# Mutating a minibinder against an LprI-like protein

The target was a lysozyme inhibitor LprI-like N-terminal domain-containing protein from Rhodobacterales, possibly a single domain of it: MKWLALMLLPGAAFAQDGLVFSPQATEACFAEEGYAEDCIGLSANQCMTDIVGGESTAGMGGCLDAEWQYWDDRLNAAYGAAMEQAKSMDEDKMDFAPSQAEALQAMQRLWIPYRDGQCDYVRSQWGGGTGGGPASLECLMTLTARQALFLESATQEY

The starting binder had 92 residues: MLTREEFIEELRKRLPNPNIELLSKLINVANFMLIYARFKEKGKELFSEEDVEEAKRMLEEAYEEAMKEAKTEEERKDVEEAKKIIEELFGL

Structure prediction before any mutation:
Amino acid sequence: MKWLALMLLPGAAFAQDGLVFSPQATEACFAEEGYAEDCIGLSANQCMTDIVGGESTAGMGGCLDAEWQYWDDRLNAAYGAAMEQAKSMDEDKMDFAPSQAEALQAMQRLWIPYRDGQCDYVRSQWGGGTGGGPASLECLMTLTARQALFLESATQEY
Amino acid sequence: MLTREEFIEELRKRLPNPNIELLSKLINVANFMLIYARFKEKGKELFSEEDVEEAKRMLEEAYEEAMKEAKTEEERKDVEEAKKIIEELFGL
């Protein structure tokens, strides 16, 4: 609940500034009962429909990057919340138990170069062709969205 | 390097009452070039040289279309200034 309120406010402000990208399609999808991965890319797709030239390389790139930045913001917030919870849980752990905070940090430090490497590989499959940029951006958006959703699920309201 | 939000704020400082719908296609080209610059800064080549040349063509097309749609002399001056800002920032 708290995360949905925060995300709605920033998204609404961006849409009101006359920017074509809005996270509204993504957020409306999450408001419905459904599979969370189906919601990834909906705002980028709406953006491509809404702008003149949205299906060109420049238009697709801009729309995909905009939703990727939305998910990056959600990921950073989710990581912060997960870290706060992990540190709290570590205060009561047995001396021999592994630290949740250390494991979370180690995971995320491995995830970032993995994400970049996987999307560089996706880019390389285009052989320098014009579709490589949008393909790489879609890869970055999708992987970042999945990581954000994973970390959001790792925290519980008490 | 300018972010997307900083670029839009620069437009608003220089264009006192911008018609954002009129400038939309120019903003799309600017957004593409900002993404490219961000990845080049990190040592990554996100887009090919053909993608950059396509963006240059799209800038000229966006300018021509916006000039046809502009209804006032102020709007035409805004389209000209927006194109100049993009060309200066990105070396187009």

The site was largely helical. The target offered hydrophobic side chains at I51, W68, L137 and L140, small residues such as A58 and G133, and charges at D17, D65, D120 and R123.

All structures and binding effects here came from computed models of the complex, and none was measured. Each design was made by mutating the best binder so far, which we'll call the baseline.

## Design 1: N28I

We began with N28I, and the predicted verdict was strongly beneficial. In the binder's second helix, asparagine had hydrogen-bonded to the backbone of target V52. Isoleucine gave up that bond and settled against target I51 and A58, suggesting that covering this nonpolar patch was worth more. Elsewhere, binder F39 gained contact with target L137, and the backbone of binder E45 bonded to target R123. This became the baseline.

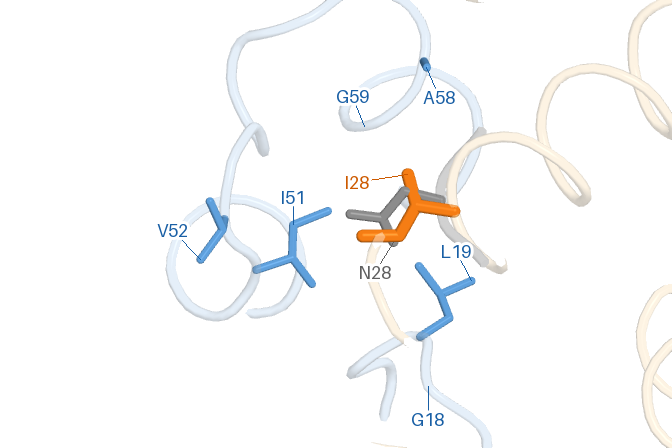
N28I near target L19, I51, V52 and A58, with the old side chain gray, the new one orange and target residues blue. Here and below, any dashes link polar atoms that lie close in one sampled model; the description keeps to bonds found in a majority of the models.

## Design 2: L23I and I28Y

Engineered into the baseline, L23I and I28Y greatly loosened predicted binding. Binder position 23 made no lasting contact with either side chain. Tyrosine at 28 still met target I51 but lost A58, and the binder shifted. The ring may have been too bulky, although this pair could not separate the two effects. We kept neither.

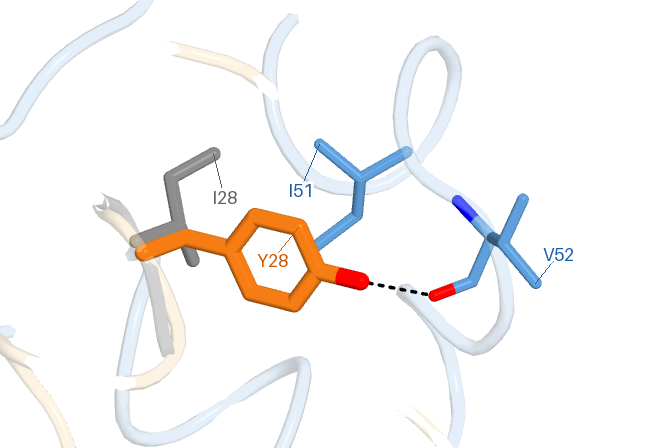
I28Y near target I51 and V52, with the old binder laid onto the new pose.

## Design 3: I20L and L89E

The variant with I20L and L89E was built next, and it was modelled as the stronger binder. In a binder loop, I20 had rested against target Q16 and D17, whereas leucine touched only D17. Position 89, in the fourth helix, had no steady target partner before or after. The contacts did not explain the gain, and both mutations entered the baseline together.

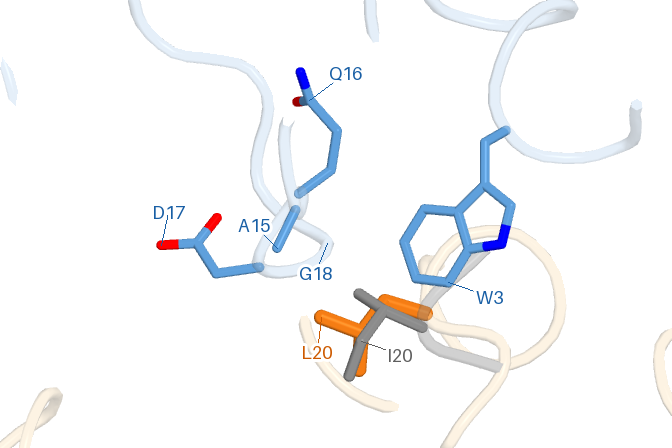
I20L near target Q16, D17 and G18.

## Design 4: P16K

With P16K, the computed affinity appeared far lower than the baseline's. Neither residue at this loop position held on to the target, yet the binder moved and its I27 left target G18. Proline restricts the backbone, so it may have kept the loop in a useful shape. Proline stayed.

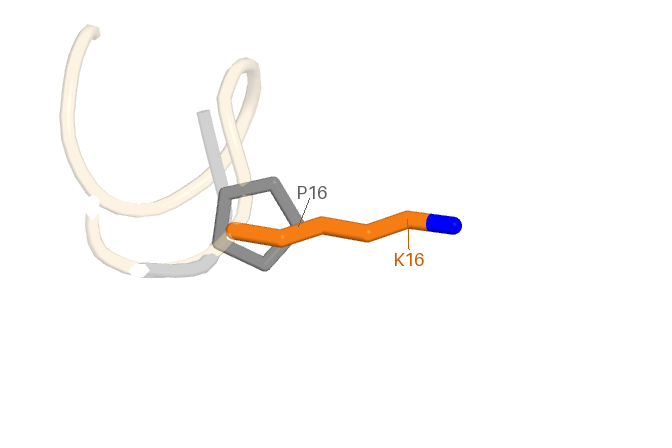
P16K, with the old binder laid onto the new pose and no target residue close enough to draw.

## Design 5: E50A

In silico, E50A was expected to lower affinity. The glutamate, in the binder's third helix, had leaned on target T130, and alanine was presumably too short to do so. The pose also changed, with binder L46 trading target G133 for S136. We retained E50.

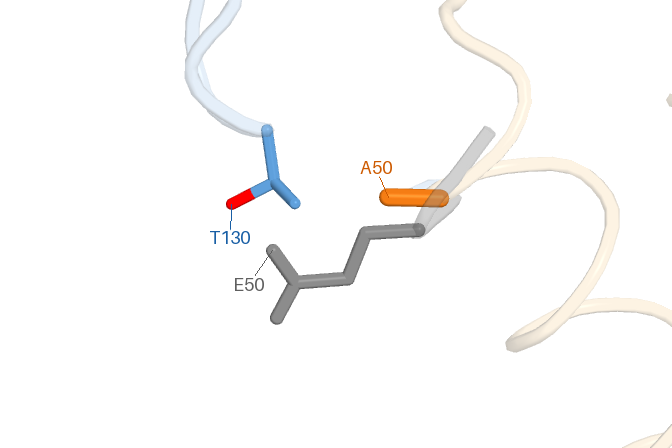
E50A beside target T130.

## Design 6: E69Y

Predicted affinity after E69Y stood far below that of the baseline. This position, further along the third helix, made no consistent target contact as either residue. Binder E50 did lose target T130, but the contacts offered no clear reason for so large a drop. The baseline held.

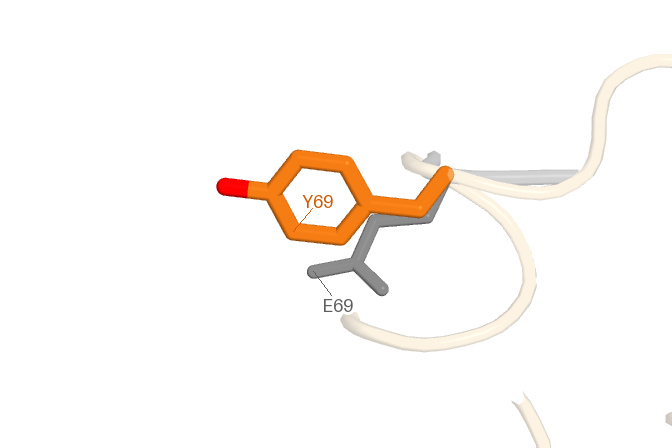
E69Y, with no target residue near enough to draw.

## Design 7: I35M

When I35M was assessed, the predicted effect was strongly detrimental. Isoleucine in the second helix had lain against target D65, and methionine reached target G61 and L137 as well. However, the binder shifted, parting its I28 from target A58 and its I27 from target G18. The longer side chain seemed to gain its reach at the expense of the surrounding fit, and I35 stayed.

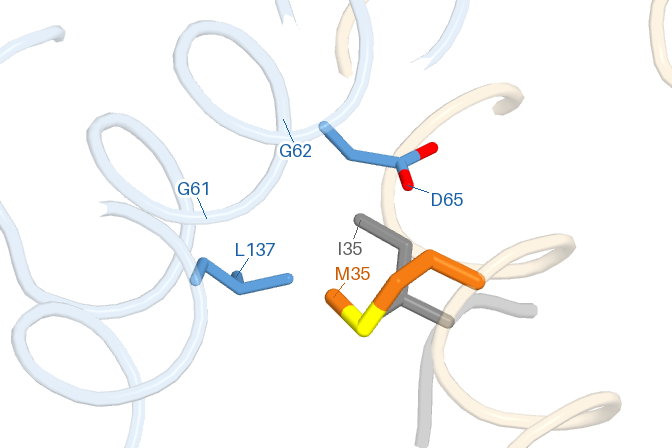
I35M among target G61, G62, D65 and L137.

## Design 8: I28Y

Introduced alone, I28Y sharply weakened modelled binding. Tyrosine left target I51 and A58 for V20, C47 and G62. As the binder moved, its E50 and D51 both came away from target T130. So tyrosine was harmful even without L23I, probably because the space suited a smaller hydrophobic group. We kept isoleucine.

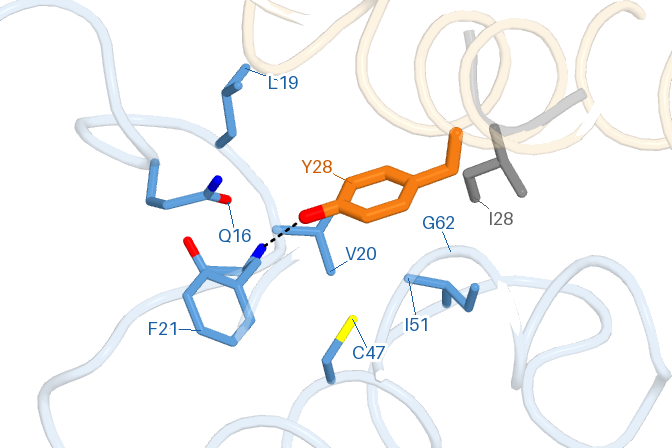
I28Y near target V20, C47, I51 and G62.

## Design 9: E21S

The E21S variant, built from the baseline, was predicted to be much the weaker binder. E21, in the second helix, had no stable target contact, yet with serine the binder could not be placed reliably. Serine favors helices less than glutamate does, but the contacts supplied no explanation. The mutation was dropped.

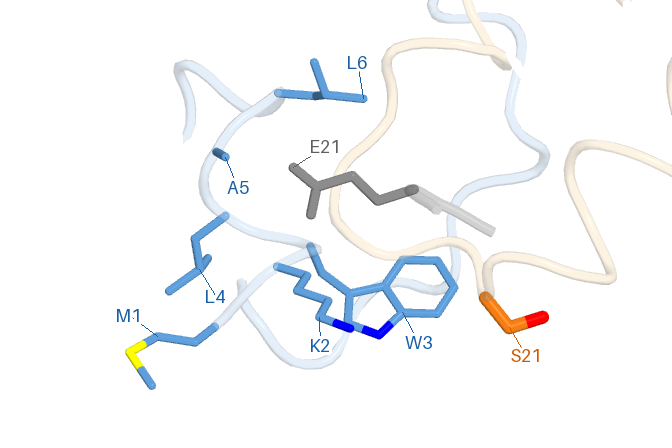
E21S laid onto the earlier design's pose, near target residues M1 to L6.

## Design 10: R38H

The R38H variant's computed affinity appeared lower than the baseline's. From the second helix, arginine had formed a salt bridge with target D65. Histidine, shorter and mostly uncharged, found no lasting partner, and the pose changed. The missing charge pair was the likely cause, and R38 stayed.

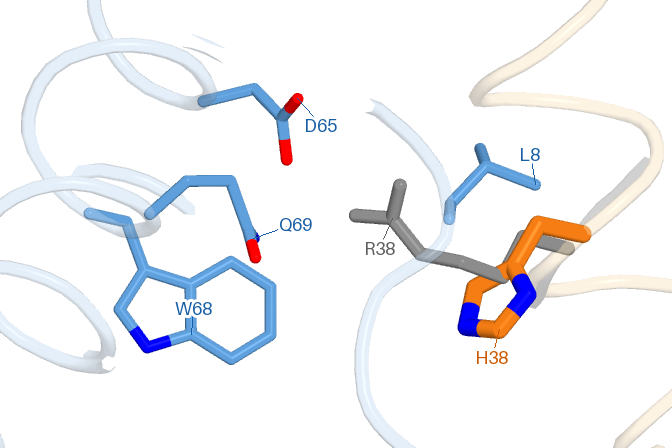
R38H near target D65, W68 and Q69.

## Design 11: F47N

In silico, F47N was expected to reduce affinity greatly. This loop phenylalanine had covered target T57 and G133, and with asparagine no dependable binding arrangement emerged. Glycine leaves room for a ring to lie close to the backbone, a role that a small polar amide probably could not fill. We kept F47.

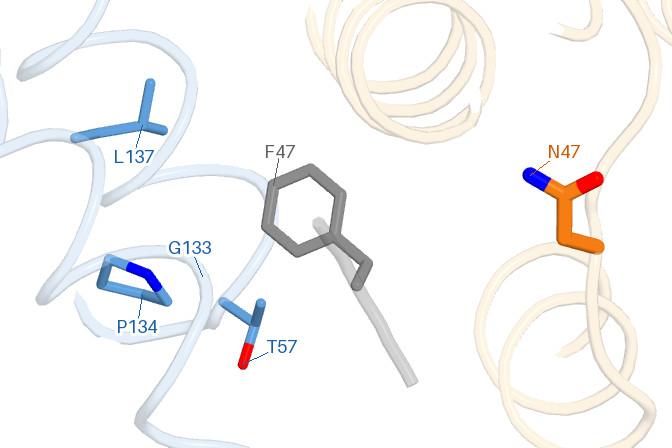
F47N laid onto the earlier design's pose, near target T57, G133, P134 and L137.

## Design 12: E45Q

Modelled affinity after E45Q stood about level with the baseline's. This loop glutamate had hydrogen-bonded to target R123 through its backbone, while glutamine only grazed R123. The negative charge therefore seemed to contribute little. The baseline was unchanged.

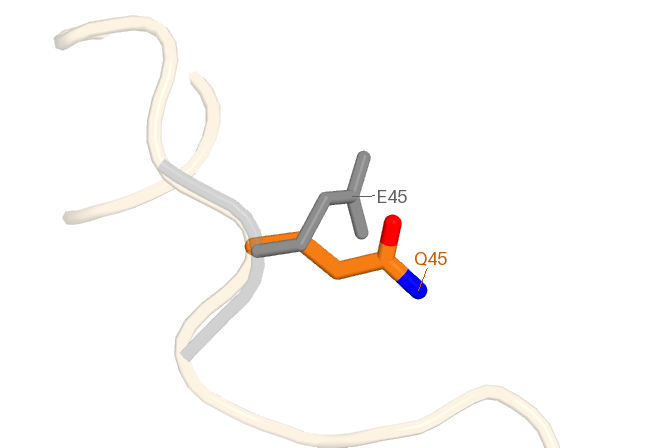
E45Q, with no target residue close enough to show.

## Design 13: I28Y and K44R

For I28Y combined with K44R, the computed verdict was severely detrimental. In the baseline, binder I28 had met target I51 and A58, and loop residue K44 had formed a salt bridge with target D120. The variant gave no trustworthy pose, so its contacts were unknown. Since I28Y had fared badly alone, we learned little about arginine at 44. Neither was kept.

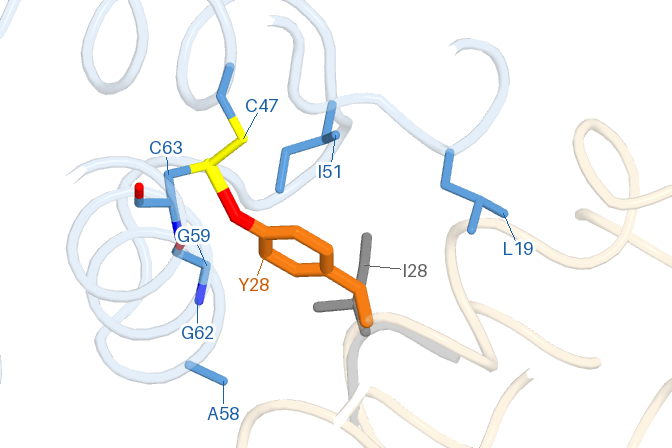
I28Y near target L19, C47, I51 and A58.

## Design 14: R38L and M58L

Engineered together, R38L and M58L loosened predicted binding by a wide margin. Leucine at 38, like histidine, lost the bridge to target D65. In the third helix, methionine had only brushed target S56 and A58, and leucine was similarly glancing over a broader patch. The binder shifted, and its I28 lost target A58. The lost charge plausibly contributed, but M58L's share was unresolved. Both were discarded.

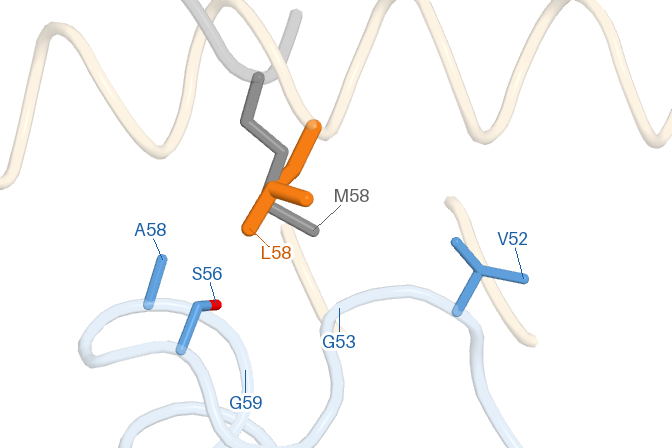
M58L near target V52, G53, S56, A58 and G59.

## Design 15: L20I and M58Q

Built with L20I and M58Q, the next variant was modelled as a far weaker binder. The restored isoleucine touched target D17 as leucine had, and glutamine skimmed target S56 and A58 as methionine had. Binder E50 lost target T130, but such modest changes did not account for the size of the fall or single out either mutation. We kept L20 and M58.

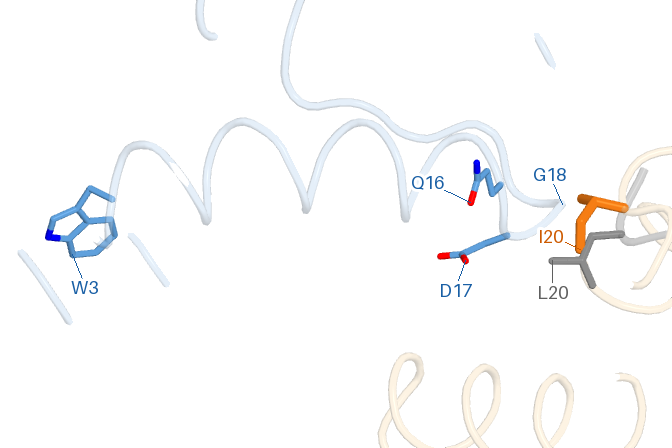
L20I near target Q16, D17 and G18.

## Design 16: M33F

With M33F, predicted affinity appeared higher than the baseline's. Neither side chain at this second-helix position engaged the target steadily. Binder M58 settled more firmly on target S56, while binder K25 left target V52. Phenylalanine may have adjusted the binder's internal packing, though the contacts could not establish that. It joined the baseline.

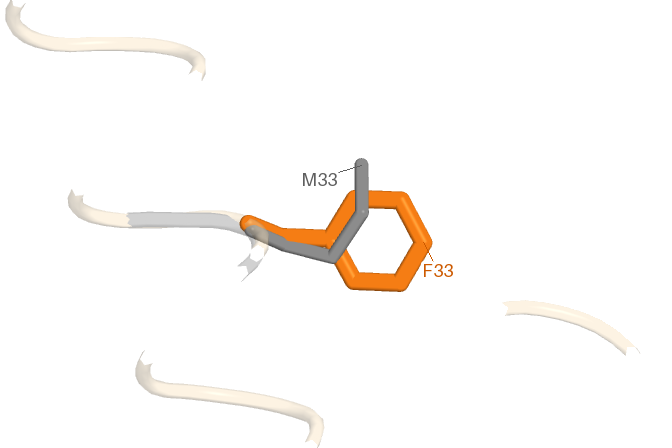
M33F, with no target residue near enough to show.

## Design 17: R4H and I35N

Computed affinity after R4H and I35N stood far below the baseline's. In the first helix, position 4 exchanged a salt bridge with target D17 for contact with target Q69. Asparagine at 35 stayed against target D65, added a hydrogen bond to it and reached target L137. Yet the binder moved, separating its I28, F39 and L46 from target A58, L137 and G133, respectively. The new bond apparently could not offset the losses, though neither mutation was tested alone. Both were dropped.

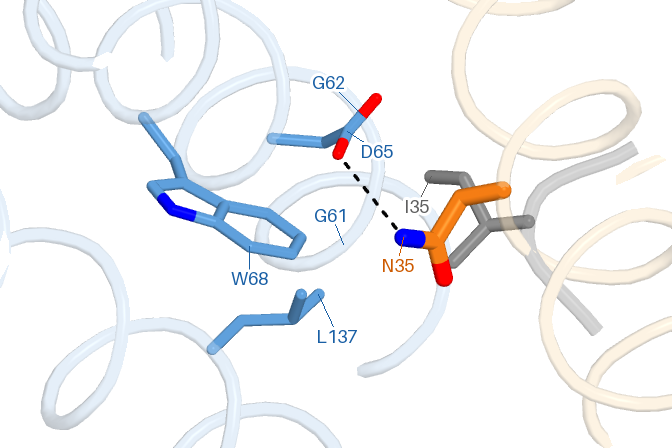
I35N among target G61, G62, D65, W68 and L137.

## What this target wanted

The best binder was design 16, which carried I20L, N28I, M33F and L89E. It had a confidently modelled interface and was predicted to bind far better than the starting design.

Its sequence was: MLTREEFIEELRKRLPNPNLELLSKLIIVANFFLIYARFKEKGKELFSEEDVEEAKRMLEEAYEEAMKEAKTEEERKDVEEAKKIIEEEFGL

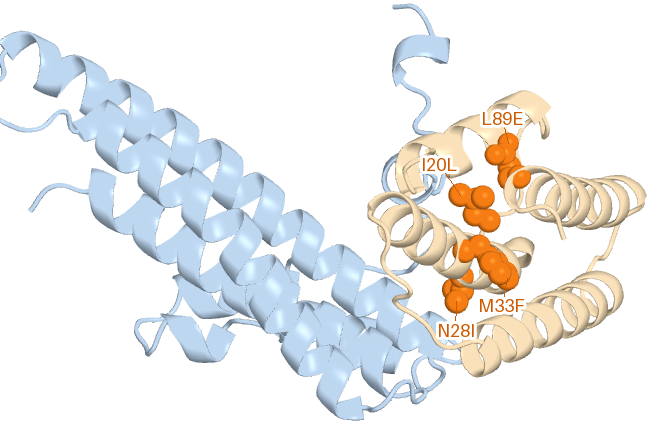
The final complex, with the target pale blue, the binder pale orange and the side chains changed from the start as orange spheres.

The predictions favored compact, branched hydrophobic side chains on the binder's second helix: I28 against target L19, I51 and A58, and I35 against target D65. They also favored an aromatic ring at binder 47, over target T57 and G133. Binder F32 on target A58, F39 on target W68, L137 and L140, and L46 on target G133 and L137 extended this packing, though none was varied.

Among the charged positions, the predictions favored binder R38 opposite target D65 and E50 beside target T130. Binder R4 and K44 paired with target D17 and D120, but were never mutated alone.

The changes to avoid, by these predictions, were tyrosine or asparagine at binder 28, methionine at 35, asparagine at 47, alanine at 50 and loss of the positive charge at 38. Positions without steady target contacts mattered too, with binder P16, E21, F33 and E69 each preferred over the alternative tried. Extra contacts at one residue did not help when the binder shifted and lost its established packing.